The target is a VapC family toxin of a type II toxin-antitoxin system from an Acidimicrobiia bacterium: MTADTKVVLDSWPVVEAANGSRFAASEIQTLISEQVPVMSAVNCAEVYSAVVAVQGVVEARNIVGLLRQIVMLDLPDYPRIMQAAHLKSTYYMALGDSFAVATALHHNAELWTGDPELLFGGAPWRTRDLRESRSTTSKQQTGKIGRRARAKTRPPHEPEISLTNLMRFLDGSLDILDIDKRHQM

The starting design is a 69-residue minibinder: SSEDRREKRRFKKKFSNLKEKIKDVTKKLEEDPGNPEYEEELEEYQEEFRELLEEYREFKKRIRRRRRR

Here is the predicted structure of the unmutated complex.
């Protein structure tokens, strides 16, 4: 009744946290300390694929193995599949995105994502934008380049996607005022 | 309260110990991929993580109820 907003996780925030995003990691950390979020099995598969592409199968299995323990995995049934298919036909979105949205609608939940195509105003689903690293860049970006920037492509840089990055935010969740000061010598 | 601080410290230690176990077995798997004993060990630690997280959520709920009287 009071503030029990159910959350559905898209693959995007999990991959960002595993890739070292402190903002995404901090938000997921807070979330799992308060509830068991829902995640579609389809989006879980997207996490696996994204990690395999960068770090290989062993790391992908490790990350998804942990993910399965911290979310409620939603296995789509026939009505959910048809709802996702309809969404994809109506709104130009990838199939994985359509399952994330369909799952959020089914659970009357807020969808956590960073995909701009899911975050437009007027959408009939509720979202939370996990791209927000704060702040000051409220200067509106001129989206000059075509919006096919719906990028499932990885930026060409050396990110390290790892279970270690994902586990790092768990260290902070228990101790907001963590005072591990070393003593001077 | 001091009992709450002690219990929080116990959770912190348990999470930290489990994190180290996961890191250790993950290193072993990088050196010996597909080893079934290490795969099973990792799965067990990940399940323990879920259980510990459930206990932690219950602890946080108890603290919140006390602060609301």
């Amino acid at each position: 009744m009071t503030a029990d907003t159910k959350v559905v996780l898209d693959s995007w925030p999990v991959v960002e946290a595993a890739n070292g995003s402190r903002f995404a990691a901090s938000e997921i950390q807070t979330l799992i300390s308060e509830q068991v979020p829902v995640m579609s099995a389809v989006n879980c598969a997207e996490v696996y694929s994204a990690v395999v592409a960068v770090q290989g199968v062993v790391e992908a299995r490790n990350i998804v193995g942990l993910l399965r323990q911290i979310v409620m995995l939603d296995l789509p049934d026939y009505p959910r599949i048809m709802q996702a298919a309809h969404l994809k036909s109506t709104y130009y979105m990838a199939l994985g995105d359509s399952f994330a949205v369909a799952t959020a609608l089914h659970h009357n939940a807020e969808l956590w994502t960073g995909d701009p195509e899911l975050l437009f105003g007027g959408a009939p689903w509720r979202t939370r934008d996990l791209r927000e690293s704060r702040s000051t860049t409220s200067k509106q970006q001129t989206g000059k380049i075509g919006r096919r920037a719906r990028a499932k492509t990885r930026p060409p840089h050396e990110p390290e996607i790892s279970l270690t990055n994902l586990m790092r935010f768990l260290d902070g969740s228990l101790d907001i005022l963590d005072i591990d000061k070393r003593h001077q010598m | 309260s001091s009992e709450d601080r002690r219990e929080k410290r116990r959770f912190k230690k348990k999470f930290s110990n489990l994190k180290e176990k996961i890191k250790d077995v993950t290193k072993k798997l990088e050196e010996d991929p597909g080893n079934p004993e290490y795969e099973e060990e990792l799965e067990e630690y990940q399940e323990e993580f879920r259980e510990l997280l459930e206990e932690y959520r219950e602890f946080k709920k108890r603290i919140r109820r006390r602060r609301r009287r």

The site lies mainly on target helices, around Q29 to E34, V58 to I70 and L163 to H183, with some neighbouring loop residues. The binder faces it with two helices. All structures and outcomes here come from computer prediction, and real binding may differ. Substitutions always refer to the binder, and the starting design is the first running best.

Problem. Binder K19 rests on target M167 and forms a salt bridge with D171. Binder L42 lies against target N62, and binder F15 has no steady contact. How does F15H+K19L+L42P fare?

Solution. It comes out far behind in the prediction, with no reliable placement on the target. Leucine cannot form the salt bridge, and proline probably disrupts helix 2.

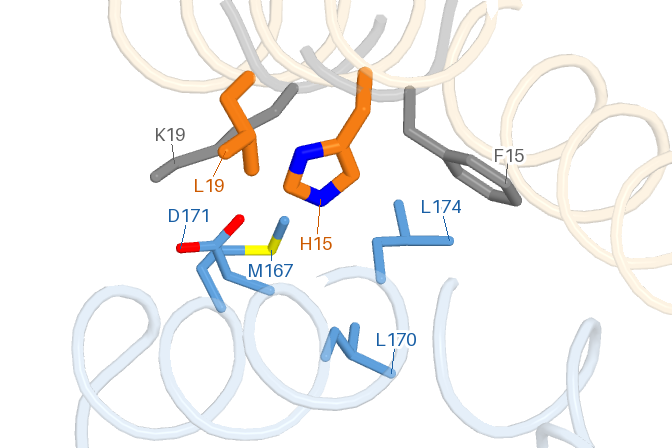
F15H and K19L near target M167 and D171, with old side chains gray, new ones orange and target residues blue. Here and below, any dashes link polar atoms that lie close in one sampled model; the text goes by what most predictions agree on, which may be fewer bonds.

Problem. Binder P33, in the loop, grazes target V58. What happens when it changes along with binder F15 and K19, in F15L+K19W+P33F?

Solution. The variant falls far behind, and its predicted position is uncertain. Tryptophan removes the charge facing target D171, while losing proline may loosen the loop.

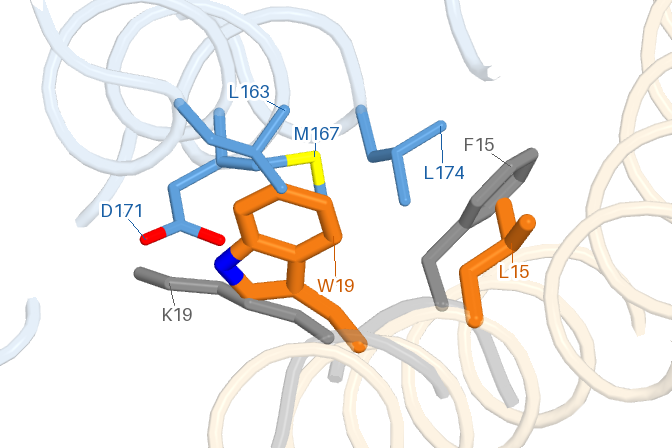
K19W and F15L overlaid on the earlier pose, near target M167 and D171.

Problem. Binder R57 hydrogen-bonds to the target I32 backbone and lies against S33 and Q35. Binder T26 brushes target N62 and L163, and binder E47 brushes target Q69. What does T26I+E47N+R57E do?

Solution. The prediction puts it far behind, without a dependable pose. Glutamate cannot donate arginine's hydrogen bond and may repel target E34.

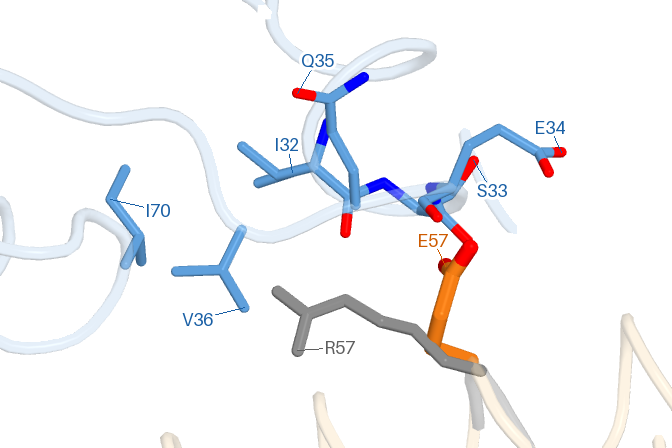
R57E overlaid on the earlier pose, near target I32 to Q35.

Problem. F15I+K19Y+R57V replaces the binder's partners for target D171 and the I32 backbone. How does it compare?

Solution. It comes out far behind, with no convincing predicted arrangement. Losing polar links on both helices is a plausible cause.

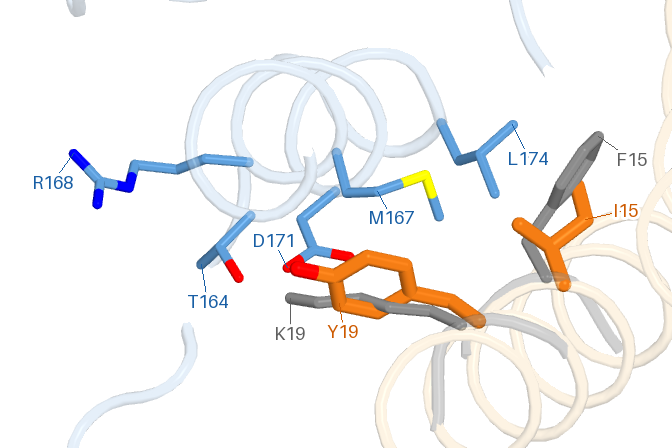
K19Y and F15I overlaid on the earlier pose, near target M167 and D171.

Problem. Binder E30 sits near the like-charged target E59, and binder E39 forms a salt bridge with target R61. Binder F49 nestles against target L66, I70 and L170. Where does E30D+E39R+F49Y land?

Solution. Far behind in the prediction, with its docking unresolved. E39R turns an attraction to target R61 into a likely repulsion, though no substitution is isolated.

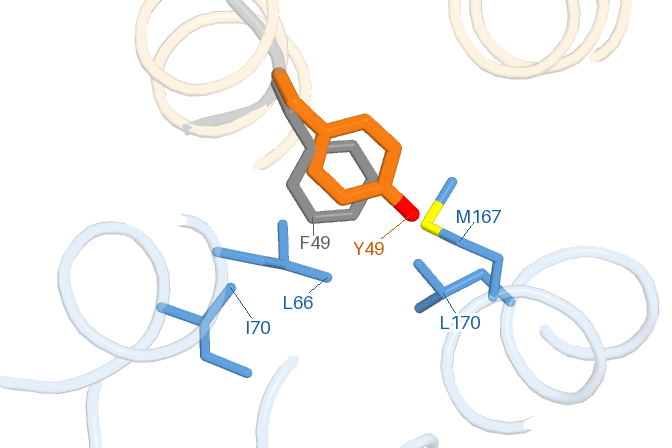
F49Y overlaid on the earlier pose, among target L66, I70, M167 and L170.

Problem. Binder K8 and F11 have no steady contacts, while R57 bonds to the target backbone. What follows from K8E+F11Y+R57W?

Solution. The variant trails far behind and has no trustworthy predicted pose. R57W is the likeliest cause, since it alone replaces an established contact.

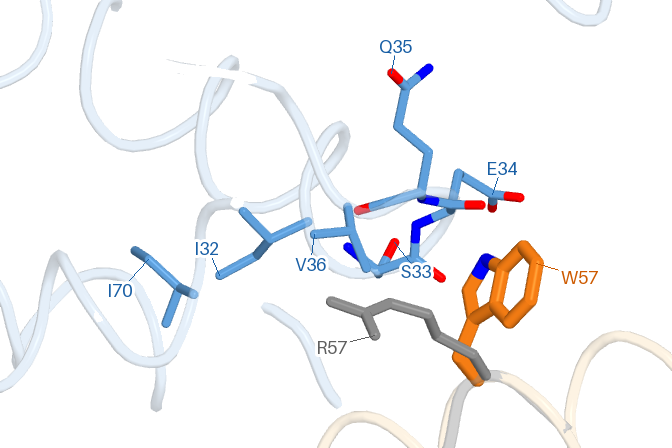
R57W overlaid on the earlier pose, near target I32 to Q35.

Problem. Binder K60 hydrogen-bonds to target S33 and pairs with E34. How does K19R+R57W+K60A do?

Solution. It too comes out far behind, with its predicted placement in doubt. Position 19 stays positive, but helix 2 loses two side chains suited to the target's polar patch.

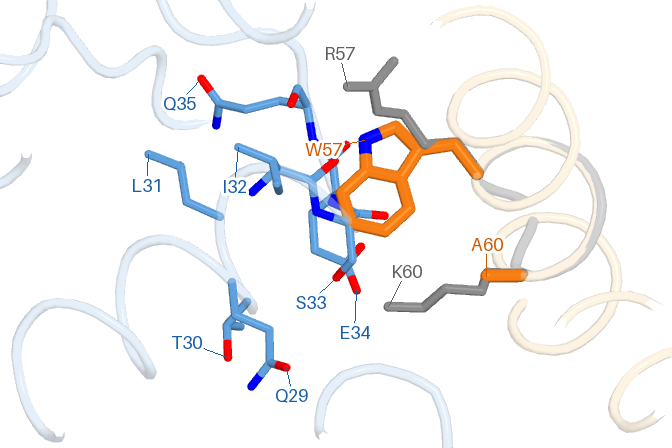
R57W and K60A overlaid on the earlier pose, near target I32, S33 and E34.

Problem. Binder Q46 hydrogen-bonds to the target N62 backbone and rests on G65 and L66. Binder T26 makes light contacts, and E39 pairs with target R61. What does T26G+E39L+Q46L give?

Solution. It comes out behind in the prediction. Binder L46 keeps the packing without the hydrogen bond, L39 touches target R61 without a salt bridge, and binder G26 has no steady contact. The lost polar links or glycine's poor helix propensity could be responsible.

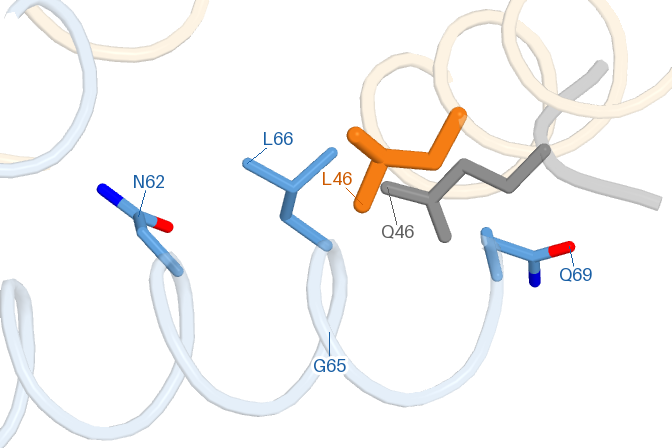
Q46L beside target N62, G65 and L66.

Problem. Binder K12 skims target L174 and D178, binder S16 has no steady contact, and Q46 bonds to the target N62 backbone. How does K12Q+S16K+Q46L compare?

Solution. It comes out far ahead in the prediction and becomes the running best. Binder Q12 lies against target L174 and hydrogen-bonds to its backbone, possibly securing helix 1. Binder K16 has no steady contact, and L46 covers target G65 and L66. Both Q46L variants show this packing, so their opposite outcomes probably reflect the accompanying substitutions.

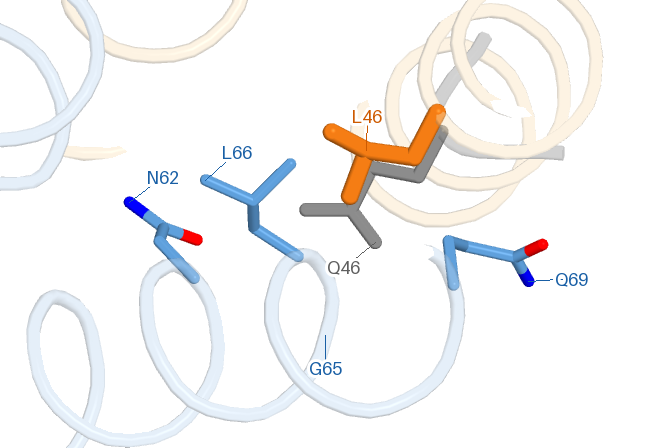
Q46L beside target G65, L66 and Q69.

Problem. Binder Q12 now bonds to target L174, binder T26 grazes target N62, L163 and T164, and binder K60 engages target S33 and E34. What about Q12L+T26L+K60R?

Solution. The prediction places it far behind and settles on no reliable pose. Leucine cannot make glutamine's hydrogen bond, and the larger side chains at 26 and 60 may fit poorly.

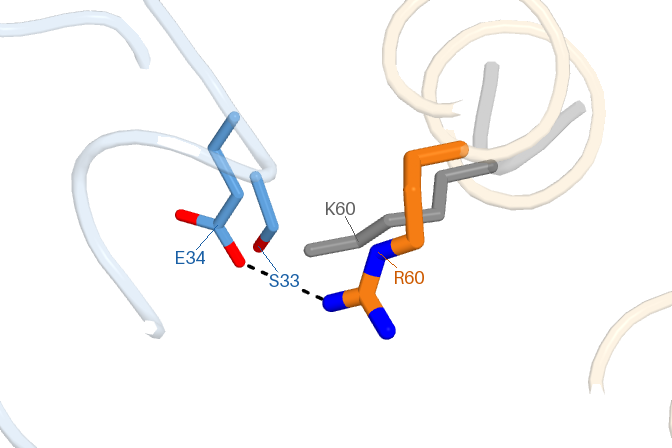
K60R beside target S33 and E34.

Problem. Binder E39 pairs with target R61, binder L46 covers target G65 and L66, and binder L53 rests on target I32. What is the effect of E39V+L46A+L53R?

Solution. It drops far behind, lacking a credible predicted pose. It removes a salt bridge, shrinks a packing residue and puts charge against a hydrophobic surface, any of which could hurt.

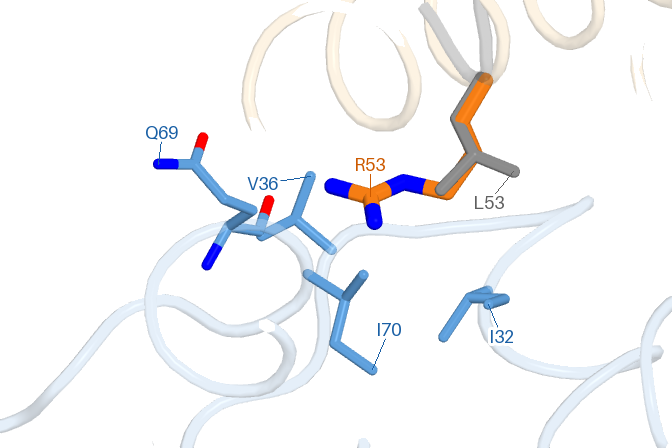
L53R overlaid on the earlier pose, near target I32 and I70.

Problem. Binder K8 grazes target L177, and binder E47 lies against target Q69. Binder F49 contacts target I32, L66, I70, M167 and L170. How does K8D+E47I+F49Y fare?

Solution. This variant comes out ahead in the prediction and is the new running best. Binder Y49 keeps those contacts except L170 and adds a hydrogen bond to target Q29. Binder D8 and I47 touch the target only lightly, while binder K23 gains contact with target T164. The tyrosine hydroxyl may help, but F49Y also appeared in a variant far behind, so it is no guarantee.

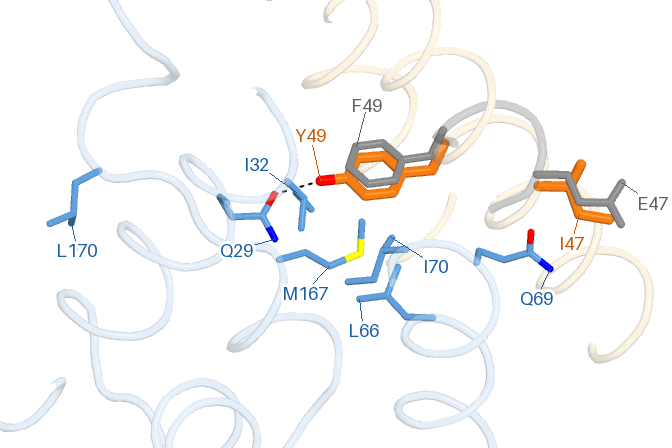
F49Y and E47I near target Q29, I32, L66, Q69 and I70.

Problem. Binder K19 now simply rests on target M167, binder K27 has no steady contact, and binder L42 meets target N62. What does K19Q+K27E+L42F do?

Solution. It comes out about level in the prediction, so the running best stays. Binder Q19 hydrogen-bonds to the target M167 backbone, binder F42 adds target L163, and binder E27 stays uninvolved. Binder I22 and K23 lose target L163 and T164, respectively, so gains and losses may cancel.

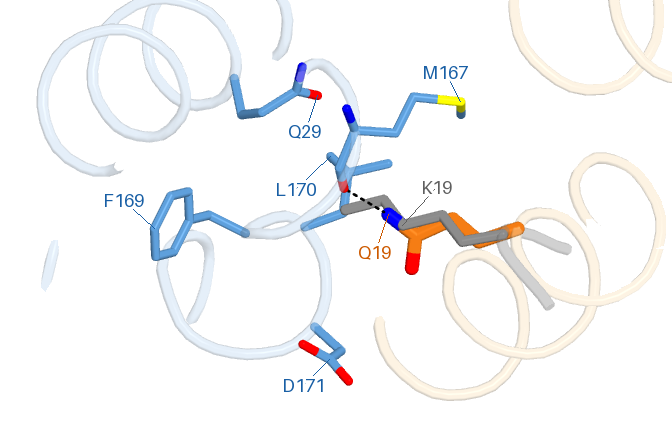
K19Q near target M167 and D171.

Problem. Binder L46 covers target G65 and L66, binder R50 hydrogen-bonds to target Q69, and binder I63 has no steady contact. Where does L46F+R50F+I63E land?

Solution. It finishes far behind, with no secure position predicted. Phenylalanine may be too bulky at 46 and cannot supply the hydrogen bond at 50.

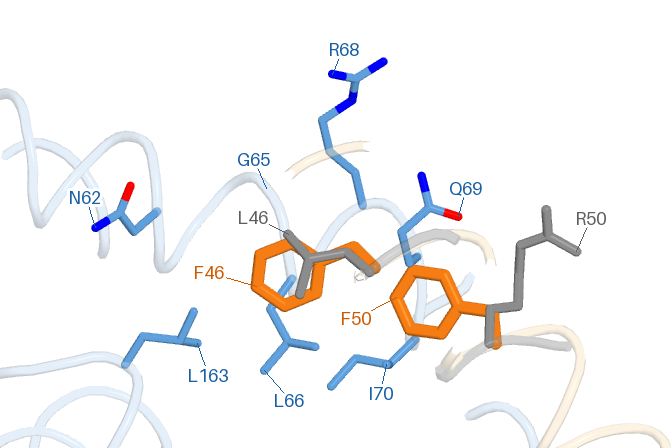
L46F and R50F overlaid on the earlier pose, near target G65, L66 and Q69.

Problem. Binder K19 rests on target M167, binder T26 makes glancing contacts, and binder L42 meets target N62. How does K19G+T26G+L42F compare?

Solution. It comes out behind in the prediction. Binder F42 again reaches target L163, but both glycines make only faint contact. Binder Y49 loses target I32 and M167 while gaining a bond to the L170 backbone, and other contacts shift. Since L42F also appeared in the level variant, the helix-weakening glycines are the likelier cause.

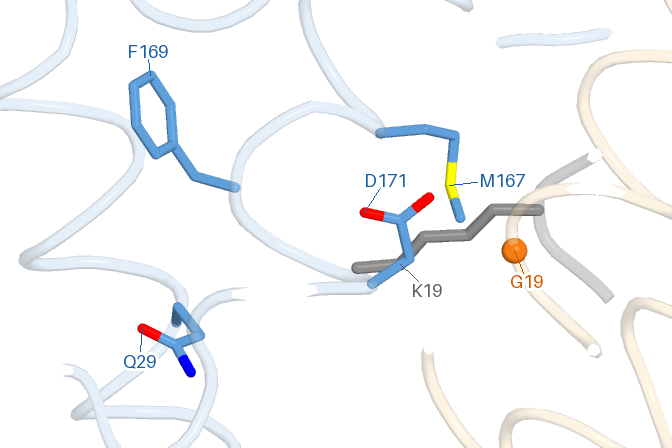
K19G near target M167 and D171.

The overall best carries K12Q+S16K+Q46L and K8D+E47I+F49Y, and comes out far ahead of the start, with a confidently predicted interface: SSEDRREDRRFQKKFKNLKEKIKDVTKKLEEDPGNPEYEEELEEYLIEYRELLEEYREFKKRIRRRRRR

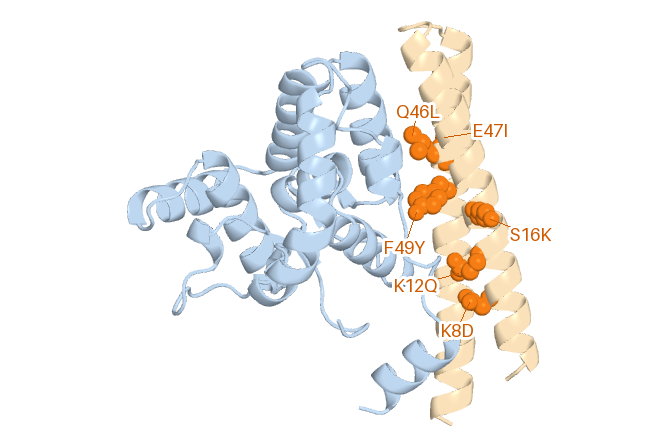
The final complex, with target pale blue, binder pale orange and substituted side chains as orange spheres.

Every variant combines substitutions, so individual preferences remain inferences. The predictions favor a hydrophobic centre: binder leucines at 46 and 53 against target L66 and I32, tyrosine at 49 reaching target Q29, and binder I22 against target L163 and M167. On helix 1, they favor glutamine at 12, which ends up against target S173, and lysine or glutamine at 19.

Around that centre, they favor an acid at binder 39 for target R61, arginine at 50 for target Q69, and binder R57, K60 and R64 for the target's I32 to Q35 stretch. They disfavor variants that strip these polar links, put charge at 53, resize the leucine at 46, or place glycine or proline within the helices.